# Designing an antibody against a Digenea dynein light chain

The target is a dynein light chain from Digenea, and the binder is an antibody Fv. All structures and outcomes here come from computation, with no binding measured in the lab.

Target sequence: MLSSTEKSKRPTEKRAVIKNADMHSEVQEDAVQIAAYALERFHIEKDIAAHLKKEFDRKHGPTWHCVIGKNFGSYVTHETGNFIYFYLQDRAILLFKSG

Starting design: VH: QVQLQESGPGLVKPSETLSLTCTVSGGSINDIKYYWGWIRQPPGKGLEWIGSIYVTGRTDYNPSLKSRVTISVDTSKNQFSLKMNSMTAADTAVYYCAREKLLWILGEEVIPTFSIDYWGQGTLVTVSS VL: QSALTQPPSVSGAPGQRVAISCTGSSAITRNGFIVHWYQQLPRTAPKLLIYGNDRRPSGVPDRFSGSQSGTSASLVITGLQPEDEADYFCQSLDLDTDELVFGTGTKVTVL

In silico complex, binder last:
Amino acid sequence: MLSSTEKSKRPTEKRAVIKNADMHSEVQEDAVQIAAYALERFHIEKDIAAHLKKEFDRKHGPTWHCVIGKNFGSYVTHETGNFIYFYLQDRAILLFKSG
Amino acid sequence: QVQLQESGPGLVKPSETLSLTCTVSGGSINDIKYYWGWIRQPPGKGLEWIGSIYVTGRTDYNPSLKSRVTISVDTSKNQFSLKMNSMTAADTAVYYCAREKLLWILGEEVIPTFSIDYWGQGTLVTVSS
Amino acid sequence: QSALTQPPSVSGAPGQRVAISCTGSSAITRNGFIVHWYQQLPRTAPKLLIYGNDRRPSGVPDRFSGSQSGTSASLVITGLQPEDEADYFCQSLDLDTDELVFGTGTKVTVL
């Protein structure tokens, strides 16, 4: 068994599983792309969530909310067409527009 | 309007190190959507990915070349570079720098991929004994 | 190893339709299979032709189209023109290893 520096992450860790979405497909793809960057760049869940919320406010208008964690329940109200809940790597990510 | 331009020597002696630089204009090397890569093509043959670097400093290398390849970035010059040690005649090829666009494609799941949306013009590197 | 296999050559007369296959090994396809296509005119760098299986960049004629099903992807050229004579490569990402993988290449000859 060779030991290179670090094995690639498992396939399920390199993809997003959309659990629930009311959002256009290209915006869903954007949400996943920004989340993937934030997970690589930041170490604290608060900073990851802040980055994702701020980028979505900038690109899609305020007001977005983001929750990130490994295990949480949620129940929220969102503007039509502006909700996504997905898993990426070892995190559940809730992103929605309300306000 | 992004342009990529390779620079470096066209002739390298066996066992020596190849050093190439790619200058990026019309865009920022720090954009989170892009990886920056090197690809080579031996004359009359197919394309071989050498490796890539990301804005965070993460590198990914072709396993067959990894032991002798280093890719680095100089953000102040908007450039990235390739060093390849221990060159042999088998390494004679056209070397391309490339912009690899990270895409997340929605299907049954959302999965990542890379397309190369800009290529440099290529530079022939001959390894001659 | 040829994780993405293409026929070495295809040919057609001007105005005809040609198709180029790109067949992936189980390693490249089992975790999702997304294919990009490049055109390489003689003595030039490759150029992105189709990405994301079927998406066409701005400036690429609509006679070029792509599709993917199962372990195979296809590039179709309709209304074949003399300037389409080139090498064509598919490319994908190995999700297990993070390697960019190119197909074996197909030379299109316009008769």
């Amino acid at each position: 068994m060779l030991s290179s520096t670090e094995k690639s992450k498992r396939p399920t860790e390199k993809r997003a599983v959309i659990k629930n979405a009311d959002m256009h497909s290209e915006v869903q793809e954007d949400a996943v792309q920004i989340a993937a960057y934030a997970l690589e760049r930041f170490h604290i869940e608060k900073d990851i969530a802040a980055h994702l919320k701020k980028e979505f406010d900038r690109k899609h208008g305020p007001t977005w909310h983001c929750v990130i964690g490994k295990n949480f329940g949620s129940y929220v109200t969102h503007e039509t067409g502006n909700f996504i809940y997905f898993y990426l790597q070892d995190r559940a990510i809730l992103l929605f527009k309300s306000g | 309007q992004v342009q990529l331009q390779e620079s470096g020597p066209g002739l390298v002696k066996p066992s020596e190190t190849l050093s190439l630089t790619c200058t990026v204009s019309g865009g920022s090397i720090n954009d989170i959507k892009y990886y920056w890569g090197w690809i080579r093509q031996p004359p009359g043959k197919g394309l071989e990915w050498i490796g890539s670097i990301y804005v965070t400093g993460r590198t990914d290398y072709n396993p067959s070349l990894k032991s002798r390849v280093t890719i680095s970035v100089d953000t102040s010059k908007n450039q990235f570079s390739l060093k390849m040690n221990s060159m042999t005649a088998a390494d004679t090829a056209v070397y391309y720098c490339a912009r690899e666009k990270l895409l997340w494609i929605l299907g049954e799941e959302v999965i990542p991929t890379f397309s190369i949306d800009y290529w440099g013009q290529g530079t022939l590197v001959t390894v001659s004994s | 190893q040829s994780a993405l296999t293409q026929p070495p050559s295809v040919s057609g007369a001007p105005g005809q339709r040609v198709a180029i296959s790109c067949t992936g090994s189980s390693a490249i396809t089992r975790n999702g299979f997304i294919v990009h296509w490049y055109q390489q005119l003689p003595r030039t760098a490759p150029k992105l032709l189709i990405y994301g299986n079927d998406r066409r960049p701005s400036g690429v004629p609509d006679r070029f189209s792509g599709s993917q099903s199962g372990t195979s992807a296809s590039l179709v050229i309709t209304g074949l023109q003399p300037e389409d004579e080139a090498d064509y490569f598919c490319q994908s990402l190995d999700l297990d290893t993070d390697e960019l993988v190119f197909g074996t290449g197909t030379k299109v000859t316009v008769l």

Binder residues carry H: for the heavy chain or L: for the light chain, numbered sequentially along each. Target residues have no prefix.

The site includes a helix running through S25, E29, V32, Q33, A36, Y37 and E40, strand residues A16 to I18 and L88, and a loop bearing T12, K14 and R15. In the starting model, CDR-H3 reaches the helix, strands and loop. CDR-H1 and CDR-H2 meet Y37 and E40, while the light chain touches the loop and E29. Each variant is compared with the working design, the best one so far.

## L:T97N

Q: What does exchanging threonine for asparagine do in CDR-L3?

A: Predicted affinity is essentially unchanged. Neither small polar side chain makes a lasting contact with the target, and the working design keeps threonine.

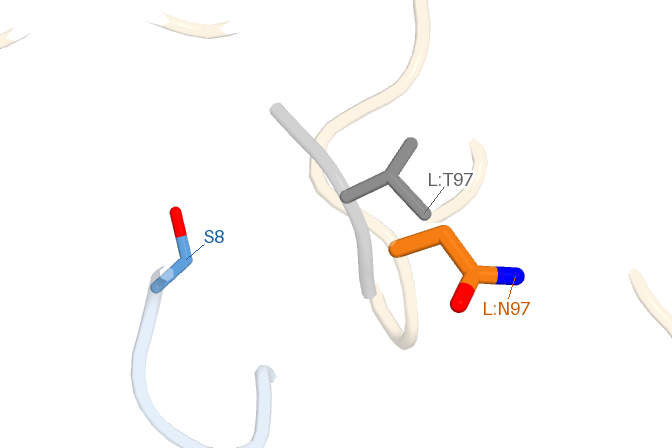
L:T97N near target S8, with the old side chain in gray, the new one in orange and target residues in blue. The close-ups each come from a single predicted structure, whose polar contacts are dashed; some don't hold up in repeat predictions, and the text doesn't count them.

## H:K33N

Q: How does a shorter, uncharged residue fare in place of this CDR-H1 lysine?

A: It ranks worse and is dropped. The lysine only grazes Q33, whereas asparagine lies against Y37 and forms a backbone hydrogen bond with it. The binder shifts, bringing H:Y35 onto Y37 and H:R58 onto E40. These added contacts do not explain the decline.

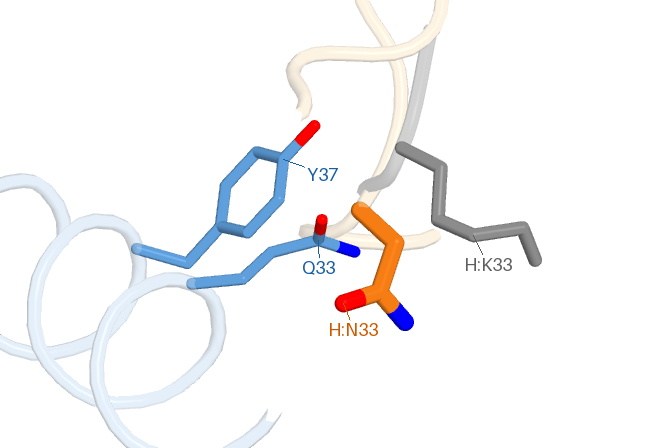
H:K33N with target Q33 and Y37.

## H:I32P

Q: What happens when proline replaces isoleucine in CDR-H1?

A: The mutation is computed to be neutral and is not kept. Proline's nonpolar ring rests on Y37, as isoleucine does. Elsewhere H:D60 gains a salt bridge to R10, while H:V110 loses its backbone hydrogen bond to A16 and packing on R15 thins. These changes may offset each other.

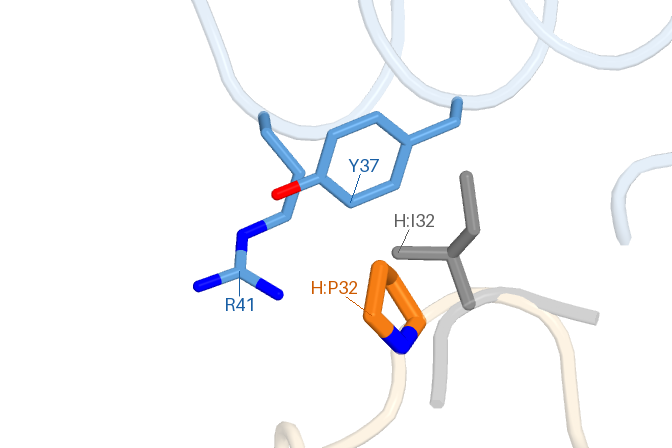
H:I32P with target Y37 and R41.

## H:W104V

Q: What follows from putting valine in place of the CDR-H3 tryptophan?

A: Predicted affinity is lower, so tryptophan stays. Its broad ring system lies against K14, R15, V32, Q33, A36 and L88, whereas valine merely brushes E29. The binder moves, and H:L106 loses S25 and E29. Valine is probably too small to fill the space, and new packing by H:I32 on I34 and H:T56 on Y37 apparently cannot compensate.

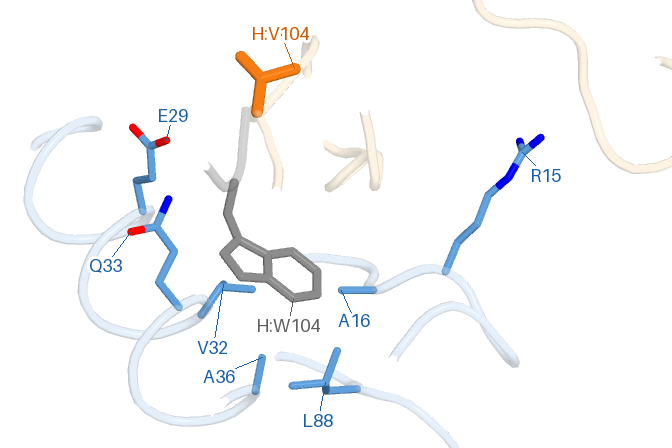
H:W104V with target R15, A16, E29, V32, Q33, A36 and L88.

## L:T97Q

Q: How does glutamine compare with threonine at this CDR-L3 position?

A: The two rank about equally, and threonine remains. Despite its longer reach, glutamine also finds no steady partner on the target. A backbone hydrogen bond appears between H:L102 and Q33, with no evident benefit.

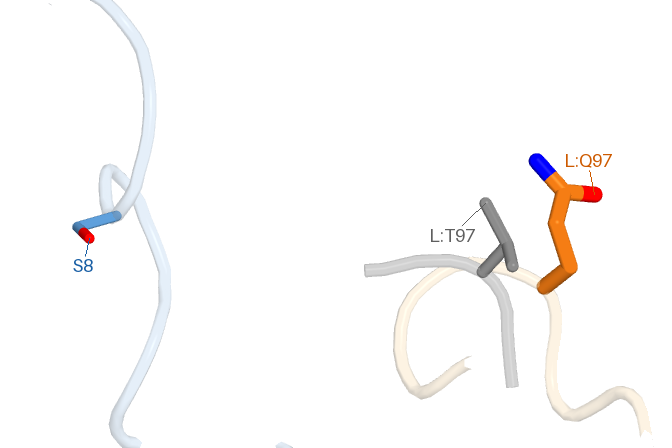
L:T97Q near target S8.

## L:D96T

Q: What is the effect of removing this negative charge from CDR-L3?

A: Predicted affinity holds level, and the mutation is set aside. Aspartate skims K9 and P11, and threonine skims K14. Such glancing contacts suggest that the charge contributes little.

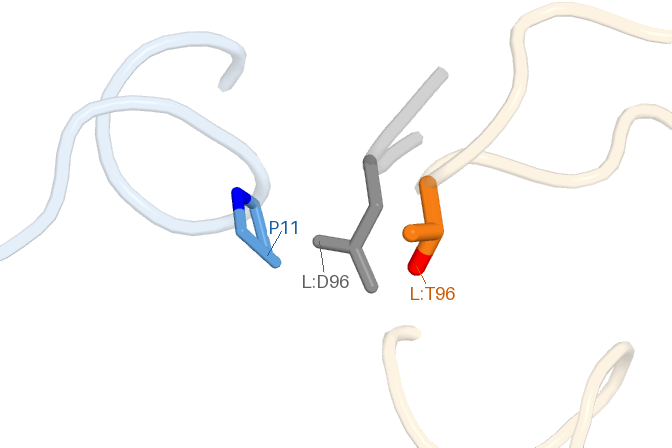
L:D96T with target P11.

## H:W104M

Q: How does long, flexible methionine fare in place of the CDR-H3 tryptophan?

A: It is computed to be unfavorable and is rejected. Like valine, it gives up tryptophan's packing and just grazes E29. The binder again shifts, pulling H:L106 off S25 and E29. Together, these variants suggest that the site needs a broad, flat side chain as well as hydrophobicity.

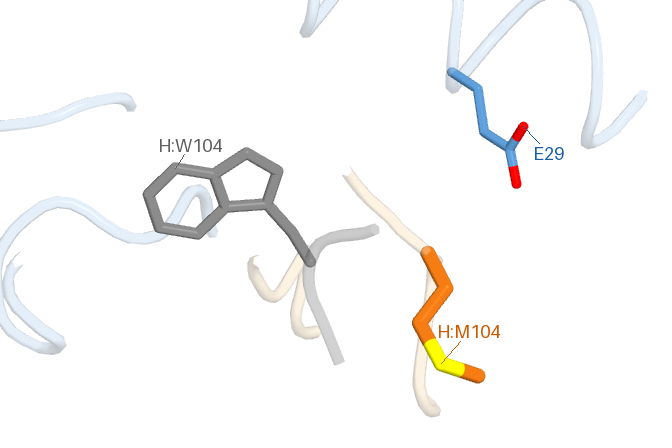
H:W104M with target E29, the old binder superimposed on the new pose.

## H:I32G

Q: What if this CDR-H1 position has no side chain?

A: The ranking hardly moves, and isoleucine is retained. Glycine makes only faint contact with Y37. In the altered pose, H:E109 loses its salt bridge to R15 and H:D60 gains one to R10. Isoleucine's packing seems dispensable, at least when the binder can resettle.

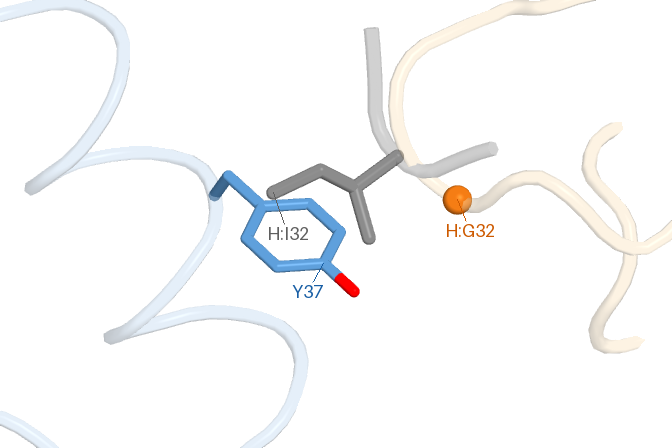
H:I32G with target Y37, the old binder superimposed on the new pose.

## H:Y54H

Q: What does a smaller, more polar ring do in CDR-H2?

A: Predicted affinity is about the same, so tyrosine stays. Tyrosine leans on E40, while histidine has no lasting contact. As the binder shifts, H:V110 loses its backbone bond to A16 and H:L102 gains one to Q33. The tyrosine's contact does not appear essential.

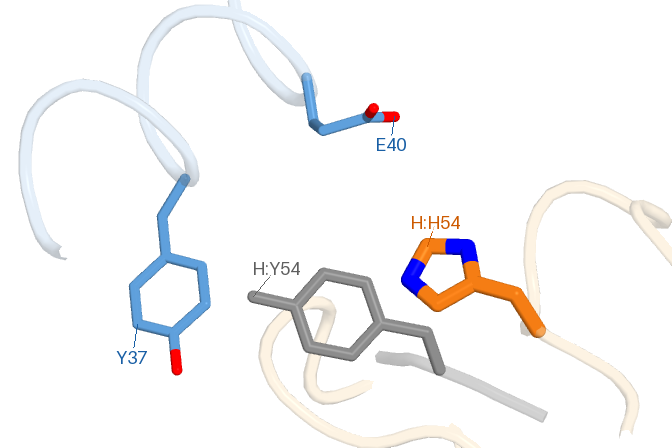
H:Y54H with target Y37 and E40.

## L:D98G

Q: What comes of replacing this CDR-L3 aspartate with glycine?

A: The change is computed to be neutral and is not adopted. The salt bridge to K14 disappears, but glycine forms a backbone hydrogen bond with R10. That arginine also gains a salt bridge to H:E100 and a hydrogen bond to H:S52, which may make up for the lost charge pair.

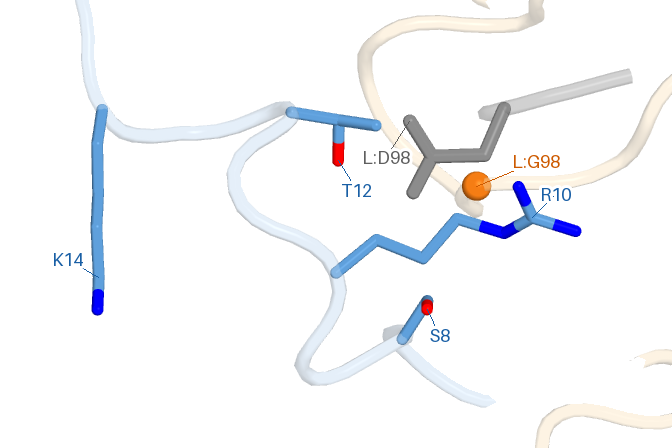
L:D98G with target S8, R10, T12 and K14.

## H:I32M

Q: How does unbranched methionine compare with isoleucine in CDR-H1?

A: It ranks alongside the working design, which is unchanged. Methionine extends the packing from Y37 to E40 and R41, but the shifted binder loses the H:E109 salt bridge to R15 and the H:V110 bond to A16. With proline and glycine also neutral, this position looks tolerant.

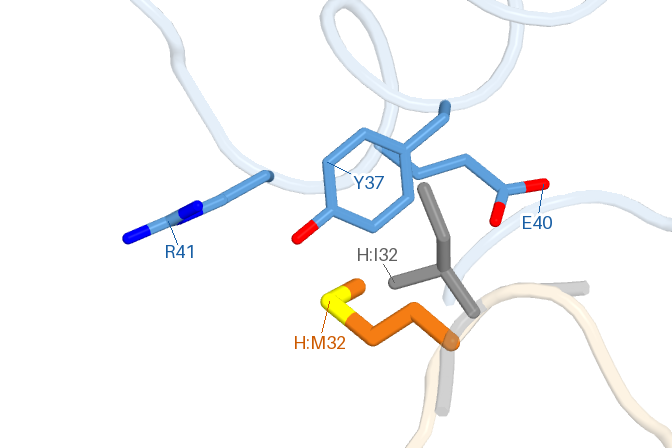
H:I32M with target Y37, E40 and R41, the old binder superimposed on the new pose.

## L:L95V

Q: What happens when this CDR-L3 leucine is shortened to valine?

A: Predicted affinity is lower, and leucine is kept. Leucine lightly touches K14 and R15, while valine sits against T12. The binder shifts, gaining contacts at Y37 but losing the backbone bonds from L:N31 to R15 and H:V110 to A16. Leucine may help position the binder against this stretch, although the A16 bond is also lost in neutral variants.

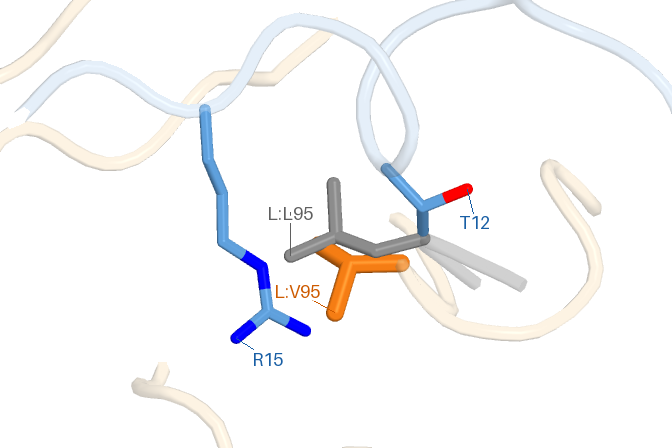
L:L95V with target T12 and R15.

## L:N31P

Q: What does proline do in place of this CDR-L1 asparagine?

A: There is little change in predicted affinity, so asparagine remains. It contacts P11 and forms a backbone hydrogen bond with R15. Proline instead packs against R15, apparently an even trade.

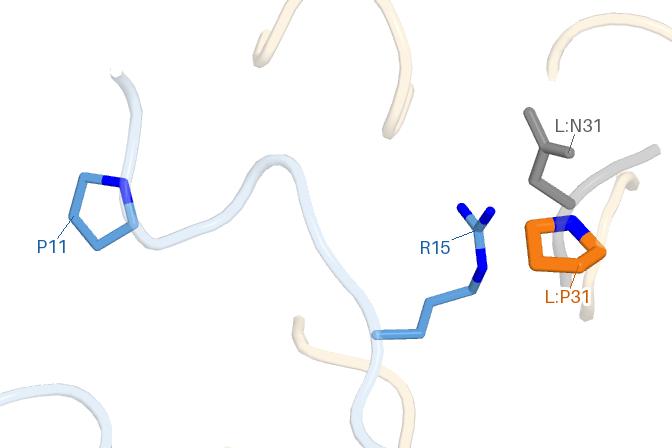
L:N31P with target P11 and R15.

## H:I111T

Q: How does threonine fare in place of this CDR-H3 isoleucine?

A: It ranks better and joins the working design. Isoleucine only grazes R15, whereas threonine packs against it. L:L95 also settles onto R15 as H:W104 leaves it. A smaller, more polar side chain may let the arginine nestle more comfortably between the heavy and light chains.

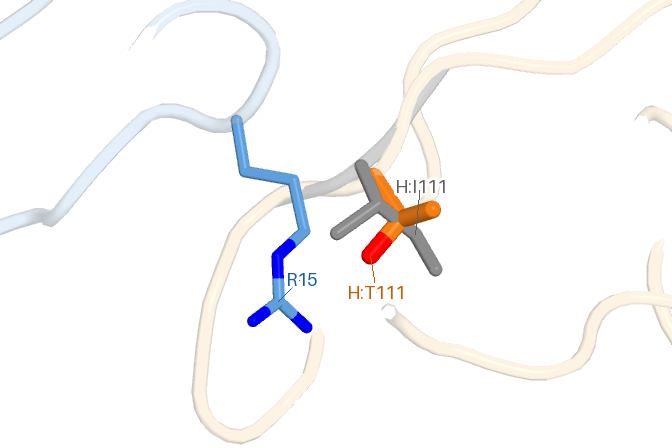
H:I111T with target R15.

## H:F114L

Q: With H:T111 in place, what does exchanging phenylalanine for leucine do in CDR-H3?

A: Predicted affinity is higher, and the mutation is carried forward. Neither residue makes steady contact with the target, so the effect is probably indirect, perhaps through the shape of the loop. The binder shifts, placing H:I32 on I34 and both H:V55 and H:T56 on Y37. Meanwhile H:V110 leaves V32, and E29 loses its salt bridge to L:R55 and its hydrogen bond to H:L106.

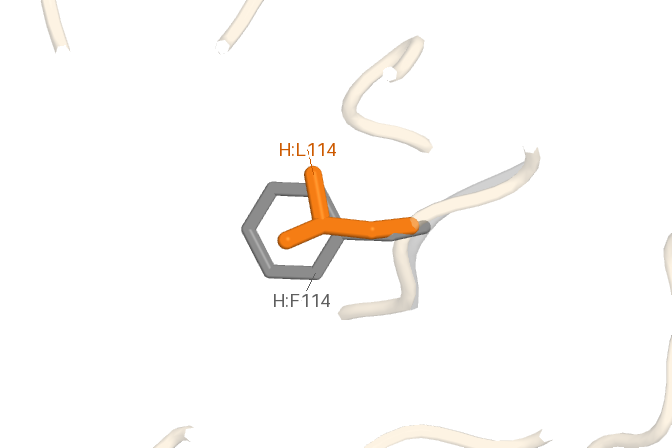
H:F114L, with no target residue near enough to be drawn.

## The resulting design

The best design combines H:I111T and H:F114L. It ranks far better than the start, and its interface is predicted with confidence.

Final design: VH: QVQLQESGPGLVKPSETLSLTCTVSGGSINDIKYYWGWIRQPPGKGLEWIGSIYVTGRTDYNPSLKSRVTISVDTSKNQFSLKMNSMTAADTAVYYCAREKLLWILGEEVTPTLSIDYWGQGTLVTVSS VL: QSALTQPPSVSGAPGQRVAISCTGSSAITRNGFIVHWYQQLPRTAPKLLIYGNDRRPSGVPDRFSGSQSGTSASLVITGLQPEDEADYFCQSLDLDTDELVFGTGTKVTVL

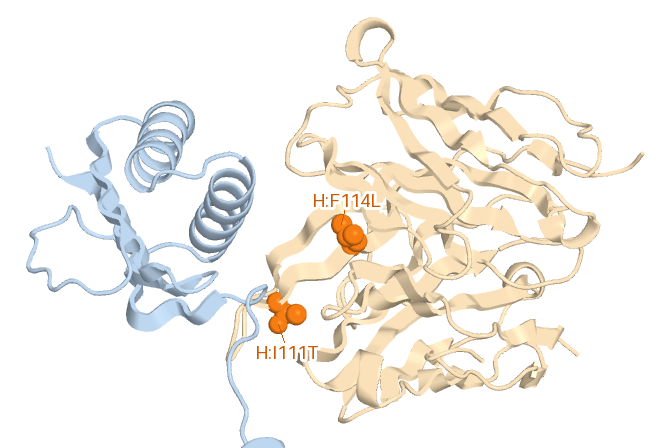
The final complex, with the target in pale blue, the binder in pale orange and the mutated side chains as orange spheres.

## What this target wants from a binder

The predictions favor a large aromatic side chain against V32, Q33 and A36, supplied by H:W104. Around R15 they favor small, polar H:T111 over isoleucine, and L:L95 over valine. Away from the contact surface, they prefer leucine to phenylalanine at H:114, as tested with H:T111 present.

Other contacts in the final model come from positions never mutated, so their individual value is uncertain. Acidic H:E109 pairs with R15, and H:V110 bonds backbone to backbone with A16 while packing on I18. H:L106 covers S25 and E29. H:V55 and H:T56 lie against Y37, with the threonine hydrogen bonding to E40.

The substitutions tried at H:32, H:54, L:31 and L:96 to L:98 make little predicted difference. The ones to avoid are valine or methionine at H:104, valine at L:95 and asparagine at H:33. That asparagine adds contacts yet ranks worse, so the predictions favor judging the whole pose over any single new interaction.